User: The target is a retroviral aspartyl protease from a Dehalococcoidia bacterium.

Target sequence: MRALEIQVRVRNPLGGDYEKATMTVDTGASYSKLPSSLLEKLGIEREPQPYPVVLADDRVEEYSIGQASFEIAGPARTSPVLFGEEGIALLGATSLQALGLIPDTQNHELVDAKLLMVGMRSADNSATGYPL

Starting minibinder: MAERLLRAMLKMQPLSGEEYERRKAKYNSMSDEELSESFKRLIESAERVGNTAMAEEFKRAKNQ

Structure prediction before any mutation:
């Protein structure tokens, strides 16, 4: 199954211009992860306490963590982000929740969670996603 | 043993519902010997990064 990728505008919550990142939606990841170089370019600060992660191979790693503003199609929302390896960009569950979005893997898009909680938008089955 | 490992993990980091189910299925499929090896890796790596609280939680869970 092909991963769901989306363009995201990422900013320092304290201000400044955004950077675009192509992020893979990963609801199995609690926090988003972005390359450390990108977060440093945005001036996002590492918090004093590292964040422990149990990796899939049952090893503990620690990552620096910070706060980033994420924007896709609606209002930007701030959520935690891990300072990660180059070439890795994951949009995690906490960021999706802050944005009010959930993935629709059948239609390869993100959809507004509020609309799903109250049912379909219309009887014509129009999608309510935010396409790439 | 799988339940004890998973409970110790949850004390130390939040898991999304999807990740929790994935890990639960993984550990429930393991033998006791495989689970013991997983505990060893978790304890050793937690000590290596200096997270003694996490190492102690896994040690406690392993020895129950």

All structures and binding outcomes here are computational predictions, not measurements.

The binder's Arg41 forms a salt bridge with target Asp58 and hydrogen-bonds to the backbone of target Asp57. Rate Arg41 to His, with the starting design as the reference.

Reply: Harmful to binding, most likely. His still rests against target Asp58 but loses both polar links, probably because it is shorter and mostly uncharged. The reference stays.

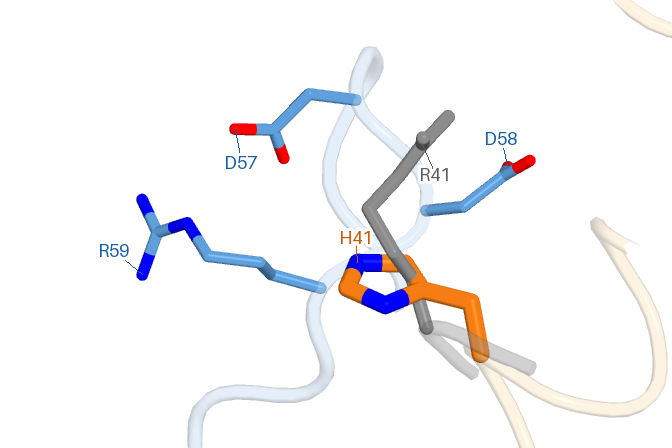
Binder Arg41 to His, with the old side chain gray, the new one orange, and target Asp57, Asp58 and Arg59 blue. Throughout, dashed lines are the polar contacts of just the one model drawn; the description keeps to bonds found in a majority of the models.

User: Binder Leu15 only grazes target Ser30, while binder Arg41 pairs with target Asp58. Tell me whether Leu15 to Asp with Arg41 to Tyr affects binding.

Reply: It seems to: predicted binding weakens greatly, so neither is kept. No reliable pose emerges. Losing the positive charge beside target Asp58 may contribute, but the two changes cannot be separated.

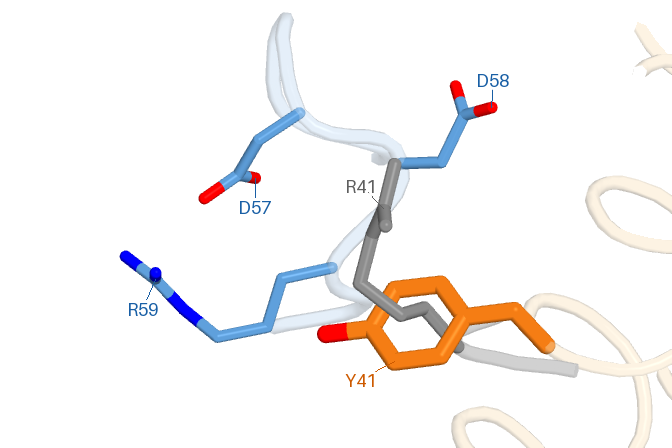
Binder Arg41 to Tyr, with target Asp57, Asp58 and Arg59.

User: Binder Gln13 touches target Val53 and Val54, hydrogen-bonding to the latter's backbone, and binder Leu42 lies against target Val54 and Asp58. What's the verdict on Gln13 to Glu with Leu42 to Met?

Reply: Indifferent: no real change is predicted, and the reference stands. Glu keeps the hydrogen bond and the packing against target Val53, while Met preserves leucine's contacts. Their similar sizes to the old residues probably explain the tolerance.

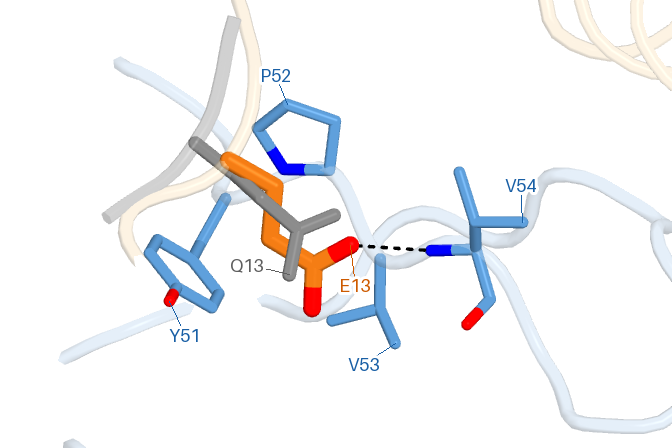
Binder Gln13 to Glu, with target Tyr51 through Val54.

User: Binder Glu18 hydrogen-bonds to target Thr27, and binder Ser38 to target Asp58. State how Glu18 to Asn with Ser38 to Tyr alters the interaction.

Reply: The predicted interaction is greatly diminished, and both are dropped. The binder cannot be placed with confidence. Asn might be too short or Tyr too bulky, but there are no contacts to judge by.

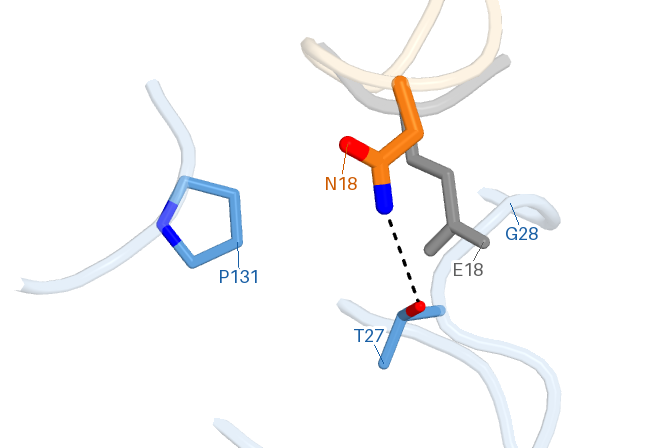
Binder Glu18 to Asn, with target Thr27, Gly28 and Pro131.

User: Pro14, in a binder loop, touches target Tyr51 and hydrogen-bonds through its backbone to target Ser30. Summarise the consequence of Pro14 to Phe.

Reply: Enhanced binding is predicted, and this variant becomes the reference. Phe nestles against target Ser30, Tyr31 and Thr94, and its backbone bonds to target Tyr51. The aromatic ring probably covers more surface, and removing proline may let the loop adjust.

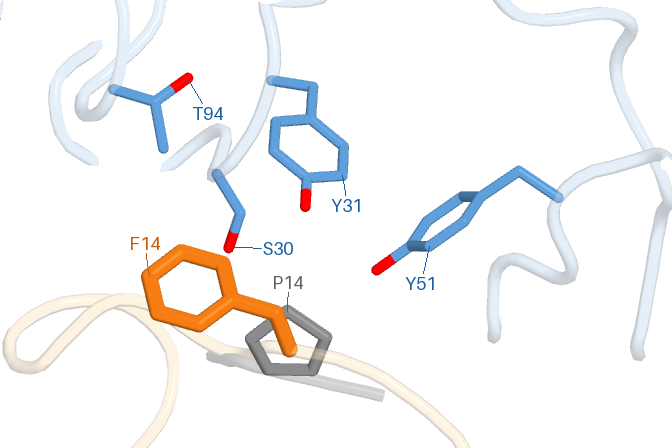
Binder Pro14 to Phe, with target Ser30, Tyr31, Tyr51 and Thr94.

User: Binder Phe14 now covers that patch, and binder Ser38 bonds to target Asp58. How does Phe14 to Gln with Ser38 to Asp change affinity?

Reply: It is predicted to lower it sharply, so the reference holds. Gln still touches target Tyr31 but loses the ring's other packing, while the new Asp sits close to target Asp58. Reduced packing and repulsion between negative charges could both contribute.

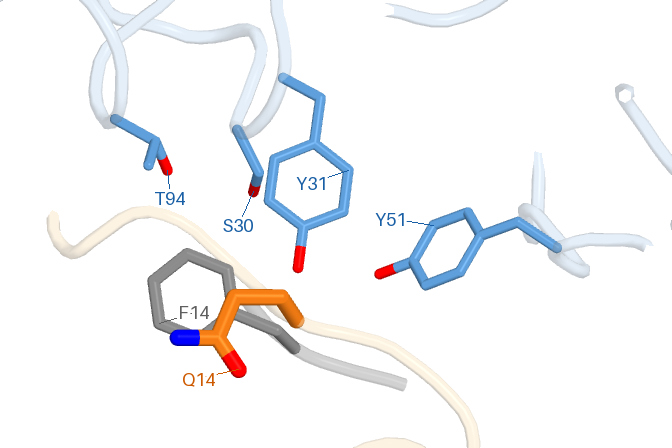
Binder Phe14 to Gln, with target Ser30, Tyr31, Tyr51 and Thr94.

User: Binder Glu19 hydrogen-bonds to target Ser30. Binder Ser45 lies against target Arg59 and Val60, bonding to the valine's backbone. Rate Glu19 to Leu with Ser45 to Phe.

Reply: Very harmful, according to the prediction, and neither is kept. There is no dependable pose to inspect. Both changes remove hydrogen-bonding groups, and Phe may not fit where the binder's third helix meets the target strand.

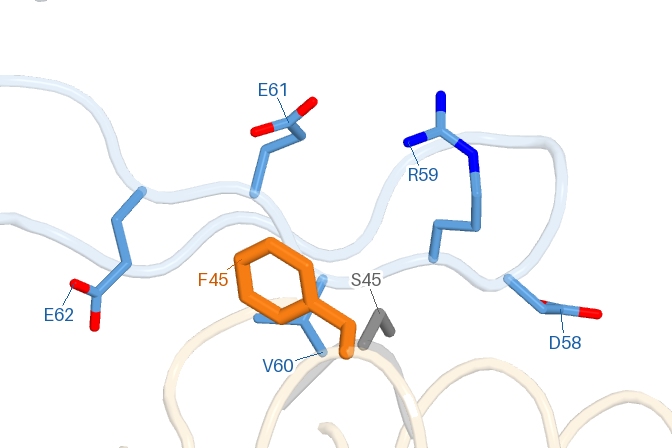
Binder Ser45 to Phe, laid onto the earlier design's pose, with target Asp58 through Glu62.

User: Binder Met9 touches target Val54, and binder Ser16 contacts target Ser30. Tell me whether Met9 to Ile with Ser16 to Gln affects binding.

Reply: It seems to: predicted binding improves, and both enter the reference. Ile stays against target Val54. Gln retains target Ser30 and reaches a target helix, touching Ala93 and hydrogen-bonding to Thr94 and Gln97. That reach may outweigh losses elsewhere, including binder Phe14's contact with target Thr94, though this variant isolates neither change.

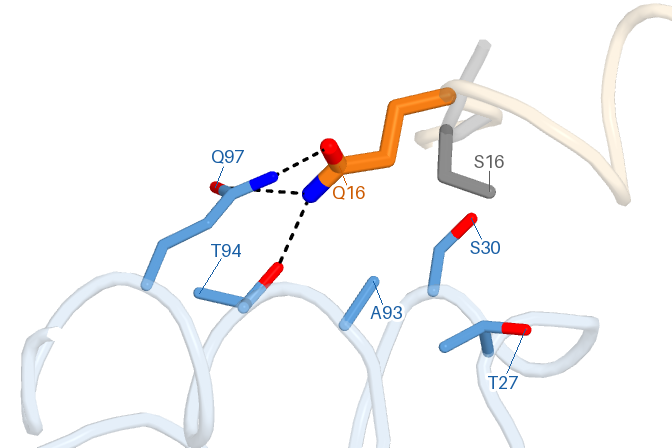
Binder Ser16 to Gln, with target Ser30, Ala93, Thr94 and Gln97.

User: Binder Met12 brushes target Tyr51 and Pro52, and binder Arg22 bonds to the backbone of target Gly28. What's the verdict on Met12 to Tyr with Arg22 to Ser?

Reply: Favorable: stronger predicted binding, making this the reference. Tyr settles against target Pro52, while Ser makes no lasting contact. Binder Val49 gains contact with target Val60, and binder Lys26 loses its salt bridge to target Asp58. Aromatic rings often pack well against proline, a plausible explanation, but the gain belongs to the pair.

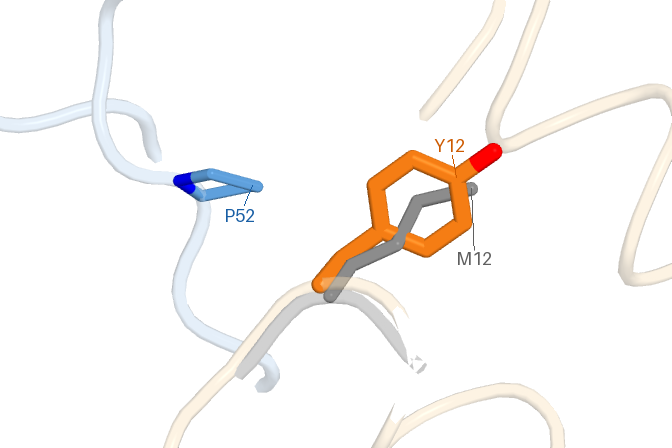
Binder Met12 to Tyr, with target Pro52.

User: Binder Gln13 touches target Tyr51 and Val53 and bonds to target Val54, while binder Glu19 bonds to target Ser30. State how Gln13 to Ile with Glu19 to Tyr alters the interaction.

Reply: The modelled interaction is greatly diminished, so both are discarded. The binder shifts, Ile only skims target Val54, and Tyr finds no stable partner. Binder Phe14 and Gln16 also lose backbone hydrogen bonds, suggesting that one or both original residues help position the loop.

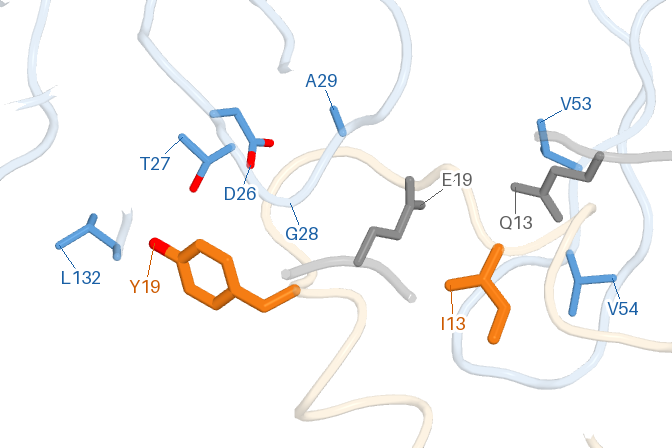
Binder Gln13 to Ile and Glu19 to Tyr, with target Asp26 through Ala29, Val53 and Val54.

User: Binder Ile9 rests on target Val54, and binder Phe14 on target Ser30 and Tyr31. Summarise the consequence of Ile9 to Thr with Phe14 to Met.

Reply: Much reduced binding is predicted, and the reference remains. The pose moves. Thr still touches target Val54, but Met keeps only target Ser30, and binder Gln13 loses its packing. A flexible chain may brace the loop less well than a ring, though the more polar Thr could also matter.

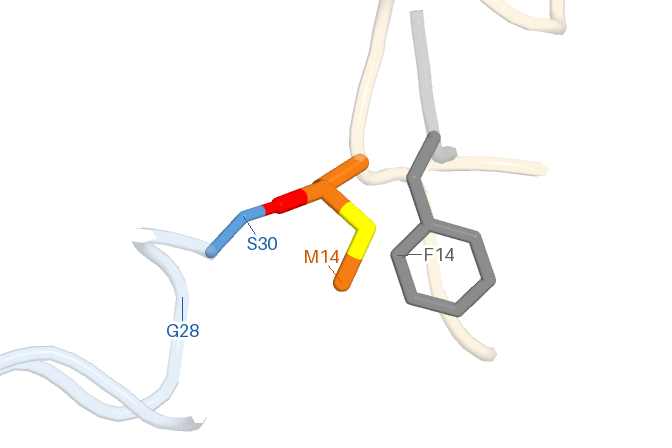
Binder Phe14 to Met, with the old binder laid onto the new pose beside target Gly28 and Ser30.

User: Ala46, in the binder's third helix, makes only faint contact with target Val60. How does Ala46 to Tyr change affinity?

Reply: It is expected to lower it greatly, so Ala stays. Tyr reaches target Pro52 and Val60, but binder Val49 and Met54 both lose contact with that valine. The large ring probably disrupts packing its neighbours already supply.

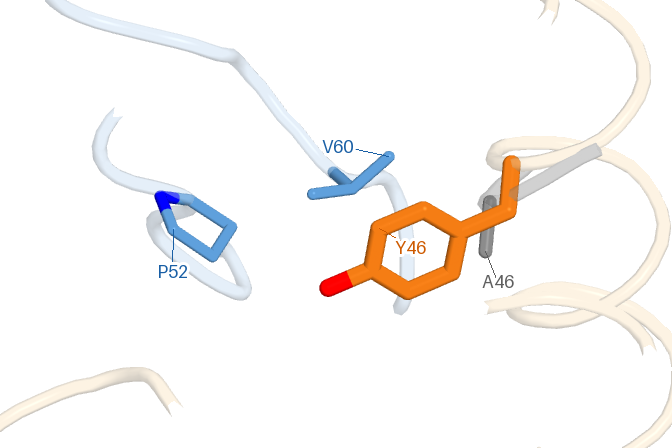
Binder Ala46 to Tyr, with target Pro52 and Val60.

User: Binder Gln16 spans target Ser30, Ala93, Thr94 and Gln97. Rate Gln16 to Ser.

Reply: Harmful, the prediction suggests, so Gln stays. Ser hydrogen-bonds to target Ser30 but no longer reaches the target helix. This lone reversal supports the idea that glutamine's reach contributes to the earlier gain.

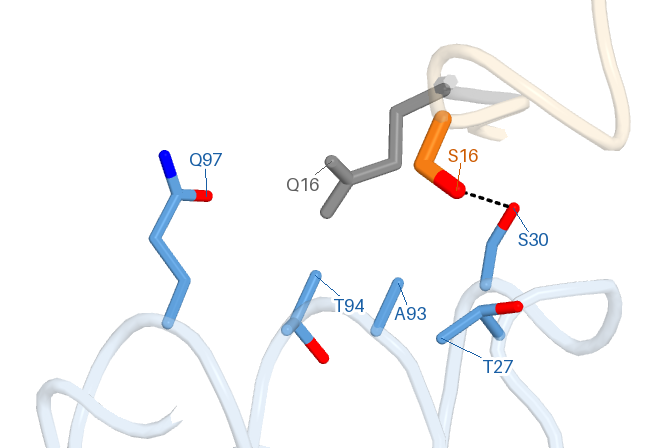
Binder Gln16 to Ser, with target Ser30, Ala93, Thr94 and Gln97.

User: Binder Phe14 lies against target Ser30 and Tyr31, and binder Glu19 bonds to that serine. Tell me whether Phe14 to Trp with Glu19 to Tyr affects binding.

Reply: It seems to: computed binding weakens greatly, and neither is adopted. Trp retains the ring contacts, while Tyr leaves target Ser30 for target Asp26 and Gly28. Binder Gln16 loses its hold on target Ser30 and Ala93, so added bulk at either position may displace it.

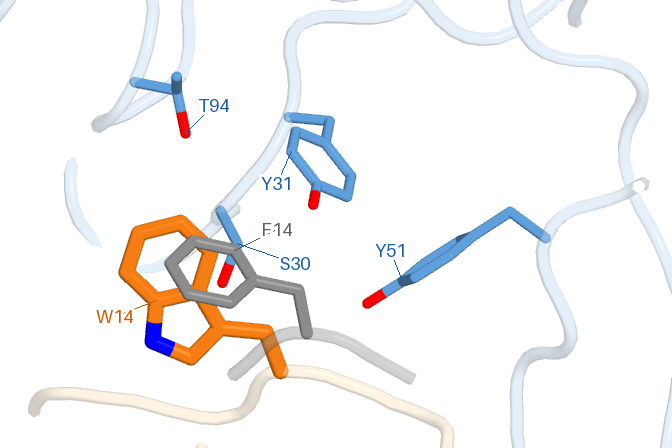
Binder Phe14 to Trp, with target Ser30, Tyr31, Tyr51 and Thr94.

User: Binder Gln13 and Ser45 hydrogen-bond to the backbones of target Val54 and Val60, respectively. What's the verdict on Gln13 to Lys with Ser45 to Thr?

Reply: Unfavorable: much weaker predicted binding, leaving the reference unchanged. Both bonds survive, yet the binder moves. Its Tyr12 leaves target Pro52, and its Phe14 leaves target Tyr31 and Tyr51. Those losses probably matter, but the contacts don't reveal which change causes them.

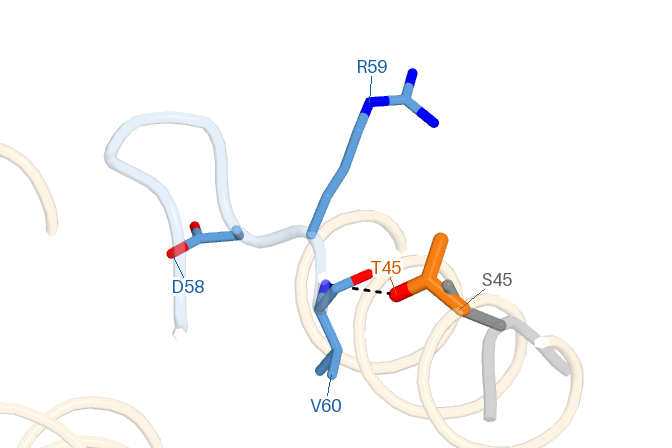
Binder Ser45 to Thr, with target Asp58, Arg59 and Val60.

User: Binder Gln13 contacts target Tyr51, Val53 and Val54, and binder Ser38 bonds to target Asp58. State how Gln13 to Gly with Ser38 to Met alters the interaction.

Reply: The predicted interaction is greatly diminished, and both are set aside. Gly scarcely meets the target, and Met touches target Asp58 without a hydrogen bond. The pose shifts, costing binder Phe14 and Gln16 contacts. A looser loop and the lost polar bonds may share responsibility.

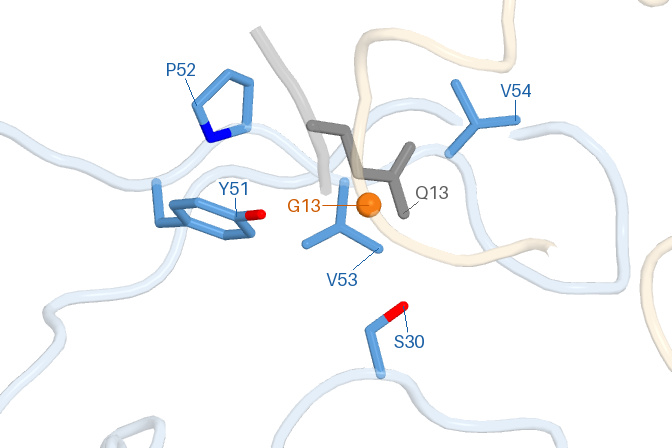
Binder Gln13 to Gly, with target Ser30 and Tyr51 through Val54.

User: Which design comes out best, and what does this target want from a binder?

Reply: The best carries Met9 to Ile, Met12 to Tyr, Pro14 to Phe, Ser16 to Gln and Arg22 to Ser. Its predicted binding is far better than the starting design's, with a confidently modelled interface.

Final sequence: MAERLLRAILKYQFLQGEEYESRKAKYNSMSDEELSESFKRLIESAERVGNTAMAEEFKRAKNQ

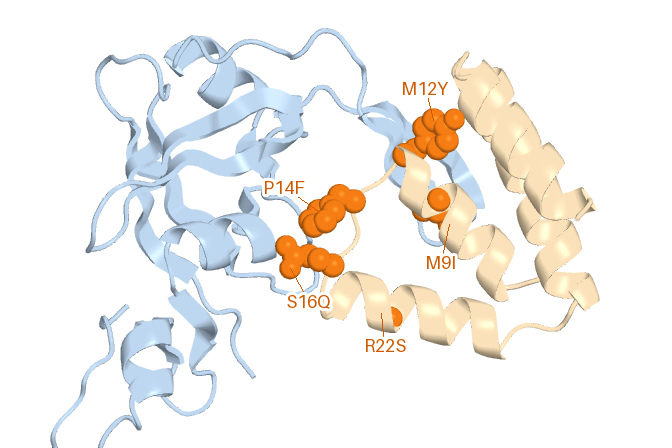
The final complex, with the target pale blue, the binder pale orange, and side chains that differ from the start as orange spheres.

The predictions most clearly favor two features of the binder's loop: an aromatic Phe14 against target Ser30 and Tyr31, and a long, polar Gln16 reaching target Thr94 and Gln97. Paired changes give less direct support for binder Tyr12 against target Pro52, Gln or Glu at binder position 13 bonding to target Val54, and binder Glu18 and Glu19 bonding to target Thr27 and Ser30.

Along the target's strands, they favor hydrophobic side chains at binder positions 9 and 42 against target Val54. Target Asp58 appears to suit the binder's positive Arg41 and small, polar Ser38, while binder positions 45 and 46 stay small beside target Val60.

In the binder, the predictions disfavor Ser at 16, His at 41 and a bulky Tyr at 46. On paired evidence only, they also argue against negative charge or bulk at 38, enlarging Ser45, and replacing Phe14 or Glu19. Added contacts appear to help only when the surrounding packing and hydrogen bonds largely survive.